Substitutions in a nanobody modelled against a WYL domain-containing protein

The binder covered a surface of helix, strand and loop on a WYL domain-containing protein from Streptosporangiaceae, where nonpolar side chains lay beside charged ones. Structures and outcomes alike were computed, and none was confirmed by experiment. Numbering is sequential along each chain.

Target sequence: MPIRTAIAERHRLEFSYKGLPRTVTPWALGITKDGVWRVRAAQVGGFSSSGRAGDDLPKLFDVAGMSGLVLLPEHFEVPLQYRQDDSAFVRLDIQL

Starting nanobody: EVQLVESGGGLVQAGGSLRLSCVASGITISSDVMAWYRQPPGNERDWVATIYEDNTYYADSVKGRFTVSRDNAKNTLYLQMNSLEPEDTATYYCWDVVNLIWGQGTLVTVSS

Computed backbone of the complex, before any changes:
């Protein structure tokens, strides 16, 4: 599974979401409180309303809404502010 | 090579029951995260239920009426739908979350 690999090996992911291309650094994958499978990821490229570093806060992406998912060769570093056990998830599958 | 094929849809009166099946080939579903989604006519696709390991999760609109399960020997995912309402009318899709594979869908029509 590309998302699990990208989190485990700290790769960037690329996909289309709500009709726009996205490049993200994925942080966690699991089931959120509403029972939906989601990934917490920081968007680092593609189309967004902003692009400022301070506006790169991680978002929850609905995995079912992703298309054309590609594991990219570029790695990323775990952000210093990253904290494990994101409370949005009732069941974590994998995290940084 | 990986395929999911849904079946069991059809026309049913309100208050009735149906059991949907999703037969998997090319993968073993016992170790995967599997989900059911539905797309009502003219609307976006909605989450219905998820099975992950020994746990099941349901949308509020179907809790108590729908049950997701799997039979590992048959490599088949099921959705038992009871007390059906006209609002349950949709094309139902199974989804292999790990492999990002959708089935073709099976239409369920609930008449009043």
């Amino acid at each position: 599974m590309p998302i699990r690999t990208a989190i485990a090996e700290r790769h960037r992911l690329e996909f289309s979401y709500k009709g726009l291309p996205r490049t993200v650094t994925p942080w966690a994958l699991g089931i959120t409180k509403d029972g939906v499978w989601r990934v917490r990821a920081a968007q680092v490229g593609g189309f967004s309303s902003s692009g400022r570093a301070g506006d790169d806060l991680p978002k929850l992406f609905d995995v079912a809404g992703m298309s054309g998912l590609v594991l990219l060769p570029e790695h990323f570093e775990v952000p210093l502010q990253y904290r494990q056990d994101d409370s949005a998830f009732v069941r974590l599958d994998i995290q940084l | 090579e990986v395929q999911l094929v849904e079946s069991g849809g059809g026309l049913v009166q309100a208050g009735g029951s149906l059991r949907l099946s999703c037969v998997a080939s090319g993968i073993t579903i016992s170790s995967d995260v599997m989900a059911w989604y539905r797309q009502p006519p003219g609307n976006e696709r909605d989450w219905v239920a998820t099975i992950y390991e020994d746990n099941t999760y349901y949308a509020d609109s179907v809790k108590g009426r729908f049950t997701v399960s799997r039979d590992n020997a048959k490599n088949t995912l099921y959705l038992q739908m009871n007390s059906l309402e006209p609002e349950d009318t949709a094309t139902y899709y199974c989804w292999d979350v790990v492999n990002l594979i959708w089935g073709q869908g099976t239409l369920v029509t609930v008449s009043s």

Binder V33, Y52 and V97 initially lay against target W37, while binder Y37, W95 and W102 covered target A64. Binder W47 rested on target D34, G35 and V36, and binder E53 formed a salt bridge with target R91. Each design was made from the baseline, the best sequence so far, and compared with it. All substitutions were in the binder.

1. The substitutions were V to I at position 33, Y to F at 52 and V to R at 98. V33 had touched target W37, Y52 had contacted target I31, W37 and R91 and hydrogen-bonded to D93, and V98 had grazed target M1 and R4. The predicted consequence for complex formation was a large loss. No reliable pose emerged, although an arginine near target R4 might have been repelled.

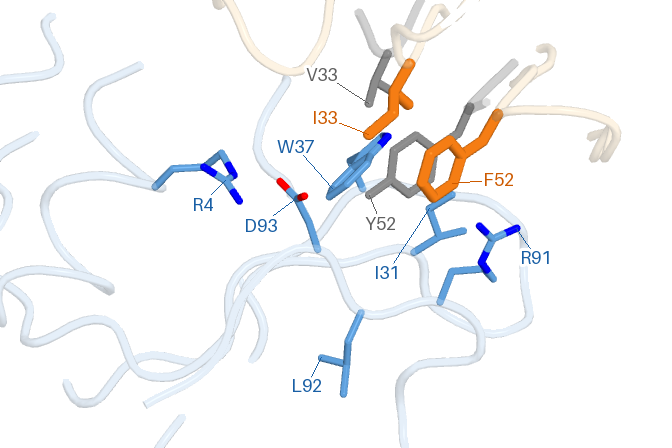
Y to F at position 52 and V to I at 33 near target I31, W37 and R91, with old side chains gray, new ones orange and target residues blue. Throughout, dashed lines are the polar contacts of just the one model drawn; some don't hold up in repeat predictions, and the text doesn't count them.

2. This design changed D to G at position 54, V to I at 98 and N to H at 99. Only V98 had reached the target consistently, brushing M1 and R4. The modelled binder plausibly bound worse. Its placement was uncertain, and the sparse original contacts did not explain the loss.

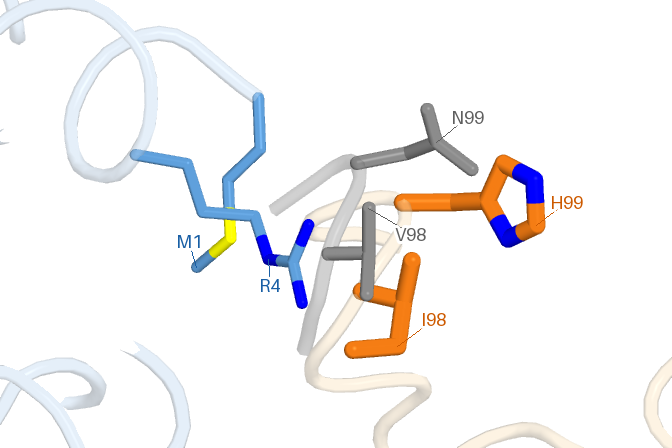
V to I at position 98 and N to H at 99, with target M1 and R4.

3. V to I at position 33 was combined with N to K at 55 and N to H at 99. V33 had met target W37, N55 had skimmed target R91, and N99 had no steady partner. Predicted binding was severely impaired. No dependable complex formed; a lysine beside target R91 may have been unfavorable.

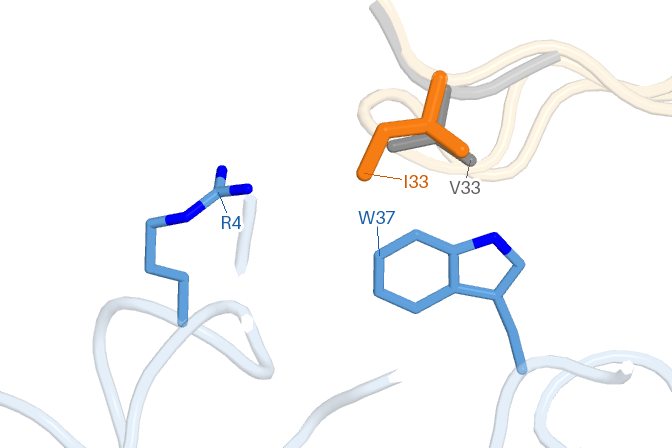
V to I at position 33, with target R4 and W37.

4. The substitutions were V to N at position 33, V to I at 97 and V to E at 98. The first two valines had rested on target W37, and the third had grazed target M1 and R4. Affinity was estimated to be higher than the baseline's, and this design replaced it. N33 stayed on target W37, I97 additionally reached target V63, and E98 formed a salt bridge with target R4. Binder W95 also gained target W37, and binder L100 gained target P2. Complementary charge and fuller packing probably helped, though their shares could not be separated.

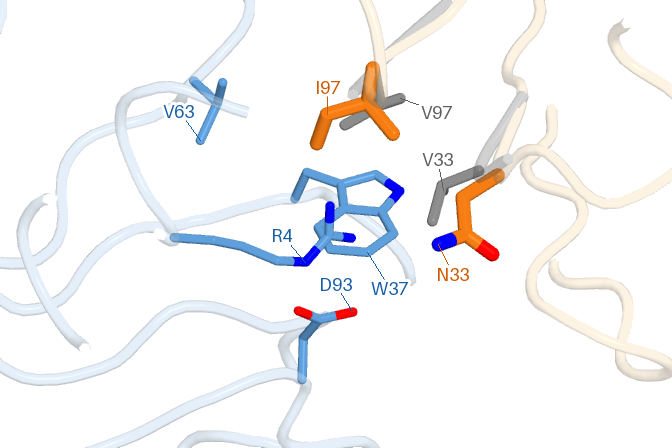
V to I at position 97 and V to N at 33, with target R4, W37 and V63.

5. Next came N to Y at position 33, Y to Q at 57 and I to V at 97. N33 and I97 had shared target W37, with I97 also on V63; Y57 had covered target I31 and G35 and hydrogen-bonded to R91. Binding was expected to decrease sharply. The pose was unresolved, leaving crowding at 33 and lost nonpolar surface at 57 and 97 as possibilities.

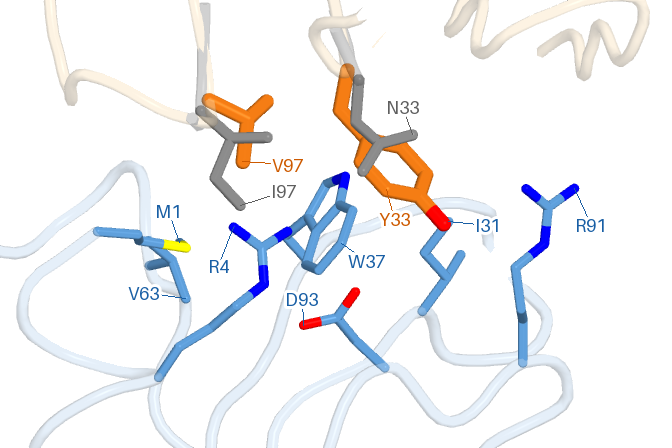
N to Y at position 33 and I to V at 97, with target W37 and V63.

6. This design carried N to I at position 33, I to V at 97 and E to D at 98. The old residues had touched target W37, W37 and V63, and R4, respectively. A large loss in complex formation was predicted. The binder could not be placed reliably, suggesting that conserving the negative charge was insufficient.

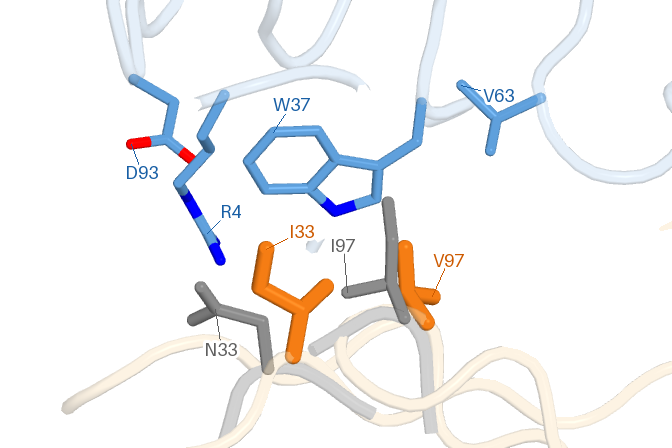
I to V at position 97 and N to I at 33, with target R4, W37 and V63.

7. The substitutions were Y to F at position 52, N to E at 55 and Y to F at 57. Both tyrosines had touched target I31, with Y52 hydrogen-bonding to target D93 and Y57 to R91; N55 had skimmed target R91. The modelled binder plausibly bound about as well, and the baseline was retained. The phenylalanines kept the packing without the hydrogen bonds, E55 paired with target R91, and binder E98 lay near the like charge of target D93. Either the hydroxyls mattered little or gains and losses cancelled.

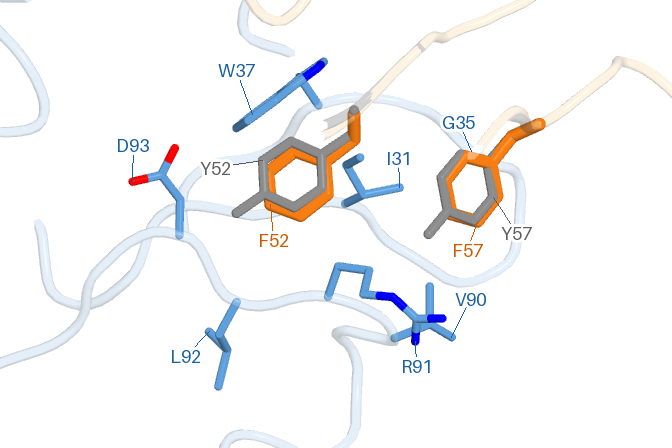
Y to F at positions 52 and 57, with target I31, G35, W37, R91 and D93.

8. N to R at position 33 accompanied T to S at 50 and Y to Q at 52. N33 and Y52 had flanked target W37, and T50 had hydrogen-bonded to the backbone of target G35. Binding was computed to be greatly impaired. No trustworthy pose resulted, though a long cationic residue at 33 may have suited this arginine-bearing surface poorly.

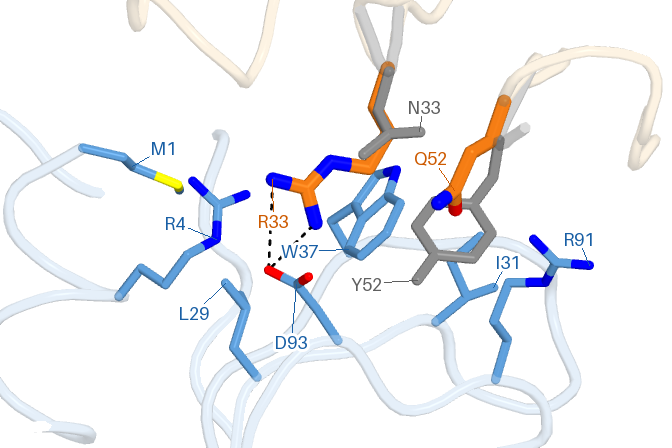
Y to Q at position 52 and N to R at 33, with target R4, I31, W37 and R91.

9. The design changed N to I at position 33, I to V at 97 and N to D at 99. N33 and I97 had contacted target W37, I97 also V63, and N99 nothing consistently. Estimated affinity was far below the baseline's. The complex was poorly defined. As design 6 shared the first two substitutions, suspicion fell on that pair.

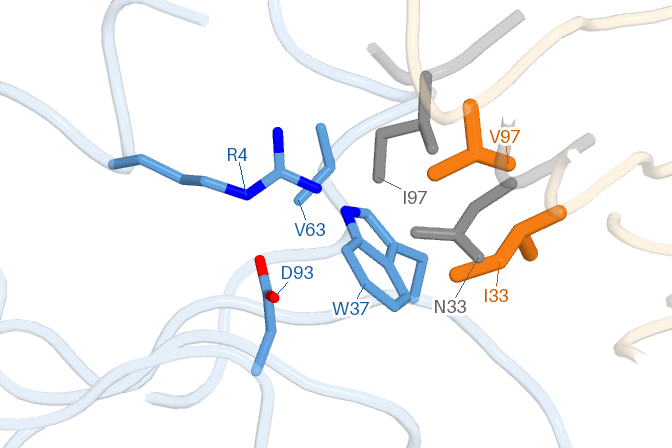
I to V at position 97 and N to I at 33, with target W37 and V63.

10. The substitutions were N to I at position 33, I to L at 97 and L to Y at 100. The first two residues had lain on target W37, I97 also on V63, and L100 on target P2. Binding was expected to fall steeply. Yet I33 retained target W37, L97 added target M1, and Y100 packed against target V63 and M66 and hydrogen-bonded to their backbone. These contacts did not explain the loss, although every design with I33 had fared badly.

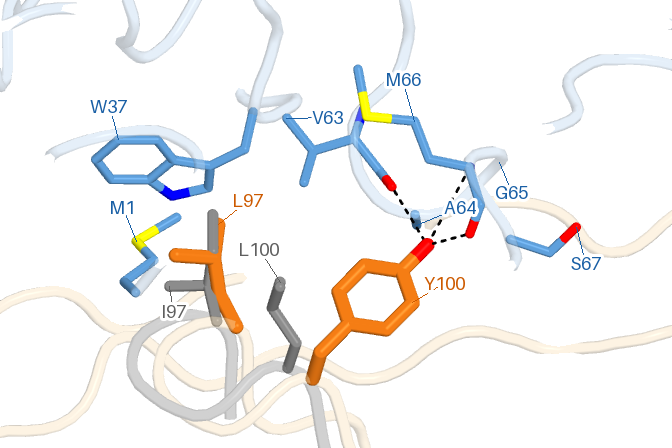
L to Y at position 100 and I to L at 97, with target M1, W37, V63 and M66.

11. This design combined Y to N at position 52, W to F at 95 and L to M at 100. Y52 had contacted target I31, W37, R91 and D93; W95, target W37, V63 and A64; and L100, target P2. The predicted consequence was a gain, and this became the baseline. M100 settled against target I3, V63, M66 and L69, while F95 kept target V63 and A64 and N52 only brushed target I31 and R91. Binder Y37 gained a hydrogen bond to target D62, and binder I97 lost target V63. The flexible methionine may have fitted the nonpolar patch well enough to outweigh the lost contacts, but it was not tested alone.

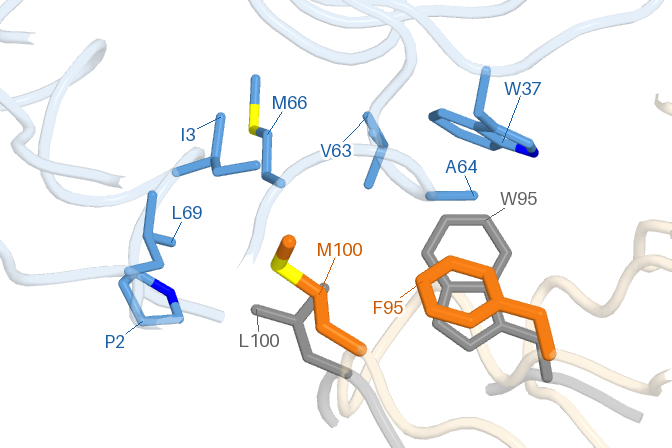
L to M at position 100 and W to F at 95, with target I3, V63, A64, M66 and L69.

12. T to V at position 50 came with N to Q at 52 and F to Y at 95. T50 had bonded to the backbone of target G35, N52 had grazed target I31 and R91, and F95 had covered target V63 and A64. The modelled binder plausibly bound much worse. Its pose was uncertain, but valine lacks threonine's hydrogen-bonding hydroxyl, and tyrosine may have brought an unwelcome one to a nonpolar contact.

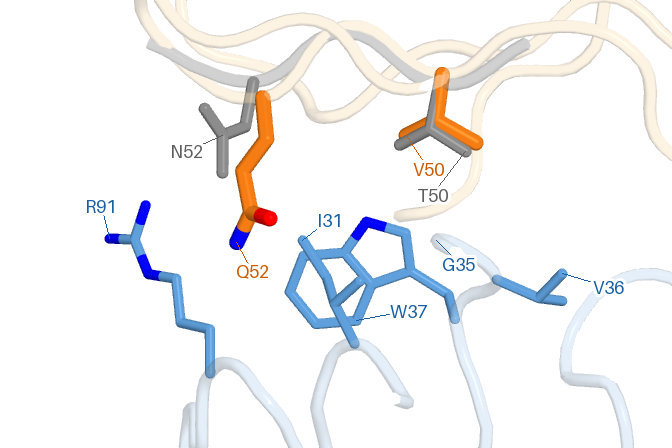
N to Q at position 52 and T to V at 50, laid onto the earlier design's pose, with target I31, G35 and R91.

13. The substitutions were N to L at position 52, Y to W at 58 and I to W at 97. N52 had lightly touched target I31 and R91, Y58 had skimmed target D34, and I97 had rested on target W37. Predicted binding was severely impaired. No reliable arrangement was found; tryptophan was perhaps too bulky at 97.

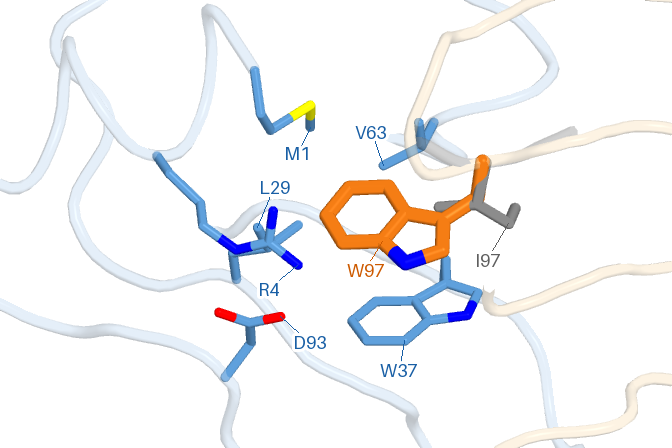
I to W at position 97, with target M1, W37 and V63.

14. This design changed F to W at position 95, I to V at 97 and E to I at 98. The old residues had met target V63 and A64, W37, and R4, respectively. Affinity was estimated to be lower than the baseline's. W95 and V97 both touched target W37, but I98 merely grazed target M1 and R4. Losing the salt bridge was a likely contributor.

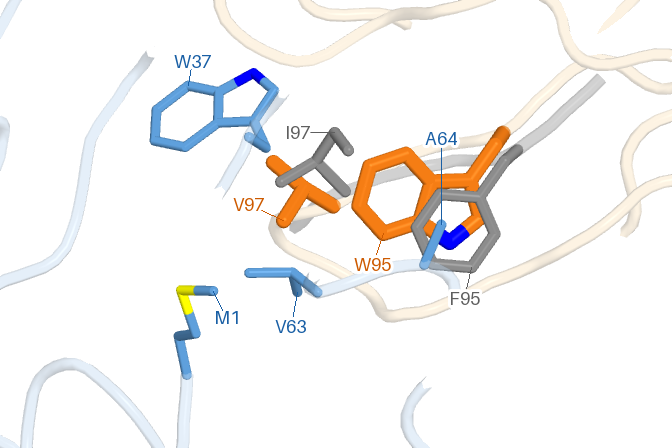
F to W at position 95 and I to V at 97, with target W37, V63 and A64.

15. Y to K at position 57 was paired with Y to V at 58 and E to G at 98. Y57 had covered target I31 and G35, Y58 had brushed target D34, and E98 had bridged to target R4. Binding was expected to decrease greatly. The pose was indeterminate, possibly because ring packing and charge pairing were removed together.

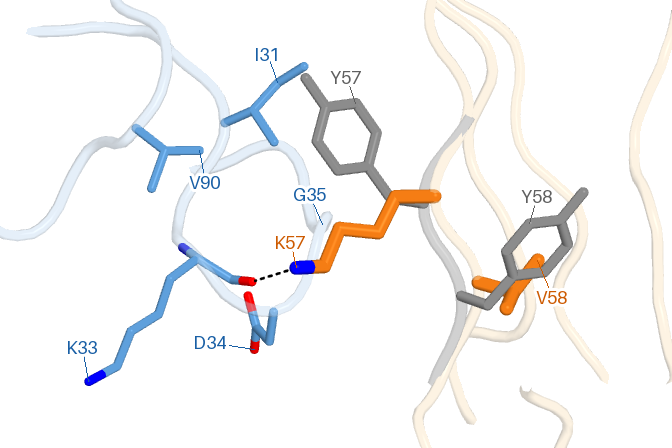
Y to K at position 57 and Y to V at 58, with target I31, D34 and G35.

16. The substitutions were N to V at position 33, I to V at 97 and E to I at 98. N33 and I97 had lain against target W37, and E98 had paired with target R4. A large loss in complex formation was predicted. Both valines kept target W37, but I98 only skimmed target M1, R4 and W37. The milder loss in design 14, which shared the last two substitutions, hinted that N33 mattered in a way its contacts did not reveal.

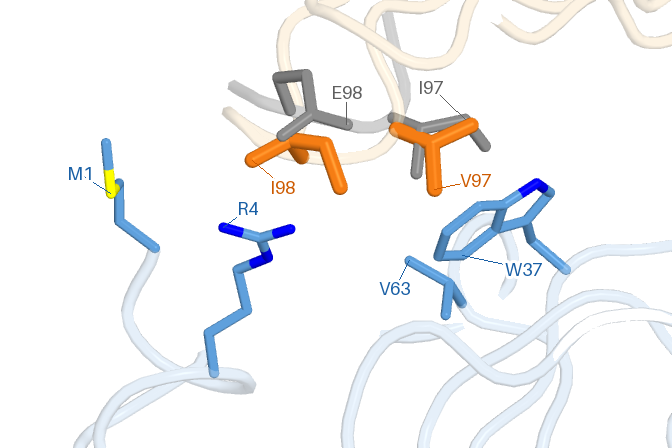
I to V at position 97 and E to I at 98, with target M1, R4 and W37.

17. This design carried I to V at position 97, E to D at 98 and M to F at 100. I97 had touched target W37; E98, target R4; and M100, target I3, V63, M66 and L69. The modelled binder plausibly bound far worse. V97 kept its partner. D98 retained the salt bridge and added a backbone hydrogen bond with target M1, but lay near target D93, while F100 exchanged target I3 for P2. Repulsion or a poorer fit of the rigid ring was possible, although design 7 had tolerated a similar approach of like charges.

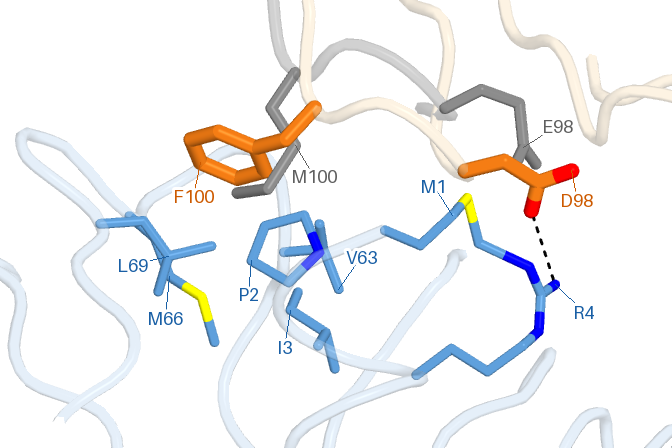
M to F at position 100 and E to D at 98, with target P2, I3, R4, V63 and M66.

18. N to D at position 52 accompanied Y to L at 58 and I to W at 97. N52 had grazed target I31 and R91, Y58 had brushed target D34, and I97 had contacted target W37. Computed binding was greatly impaired. No dependable pose emerged. As in design 13, bulk at 97 was suspect, but both designs also altered positions 52 and 58.

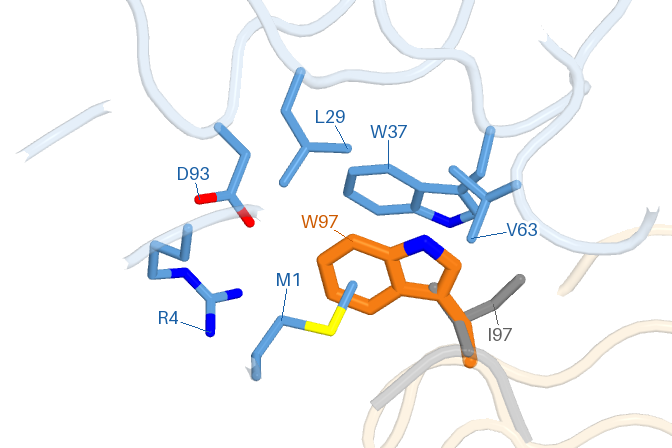
I to W at position 97, with target R4, W37 and V63.

19. The substitutions were N to I at position 33, F to W at 95 and M to N at 100. N33 had touched target W37, F95 target V63 and A64, and M100 the nonpolar patch around target M66. Estimated affinity was far below the baseline's. The placement was unreliable; a short, polar asparagine probably suited that patch poorly, and I33 again accompanied a loss.

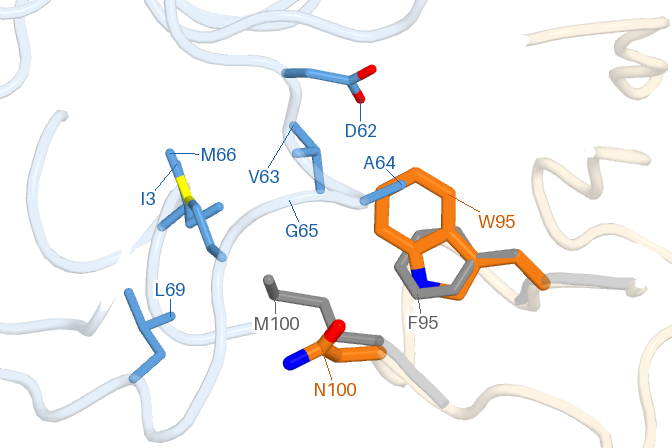
M to N at position 100 and F to W at 95, laid onto the earlier design's pose, with target I3, V63, A64 and M66.

Design 11 was the best overall, with a confidently modelled interface and far better predicted binding than the start. It carried N33, I97 and E98 from design 4, together with N52, F95 and M100.

Final nanobody: EVQLVESGGGLVQAGGSLRLSCVASGITISSDNMAWYRQPPGNERDWVATINEDNTYYADSVKGRFTVSRDNAKNTLYLQMNSLEPEDTATYYCFDIENMIWGQGTLVTVSS

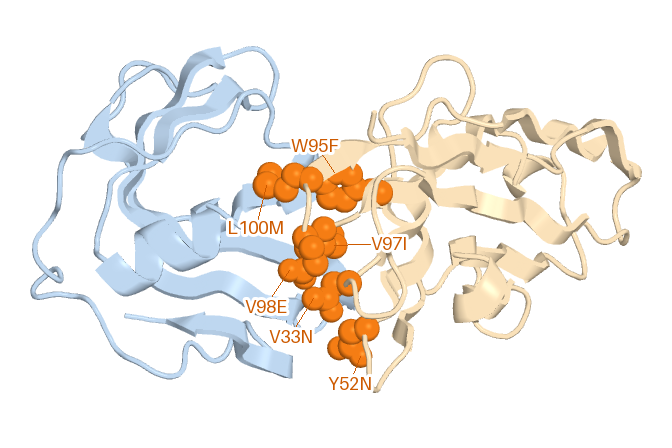
The whole final complex, with the target pale blue, the binder pale orange and side chains that differ from the start as orange spheres.

The predictions favored a binder that covered the target's nonpolar surface and offered acids to its arginines. In the CDR3 loop, this meant a flexible hydrophobic M100 against target I3, V63, M66 and L69, an aromatic F95 on target V63 and A64, a medium-sized I97 on target W37, and E98 paired with target R4. The small, polar N33 of CDR1 also lay on target W37. In CDR2, binder T50 hydrogen-bonded to target G35, binder D54 paired with target R91, and a ring at 57 covered target I31, while position 52 did not require a ring. Framework aromatics completed the interface: binder W47 on target D34 to V36, and binder Y37 and W102 on target A64, with Y37 also bonding to target D62.

The predictions disfavored designs that replaced binder N33 with a hydrophobic or larger residue, shrank or enlarged I97, gave up E98, placed a ring or a short polar residue at 100, or introduced positive charge near target R4 or R91. Because substitutions always came in groups, these preferences remained inferences.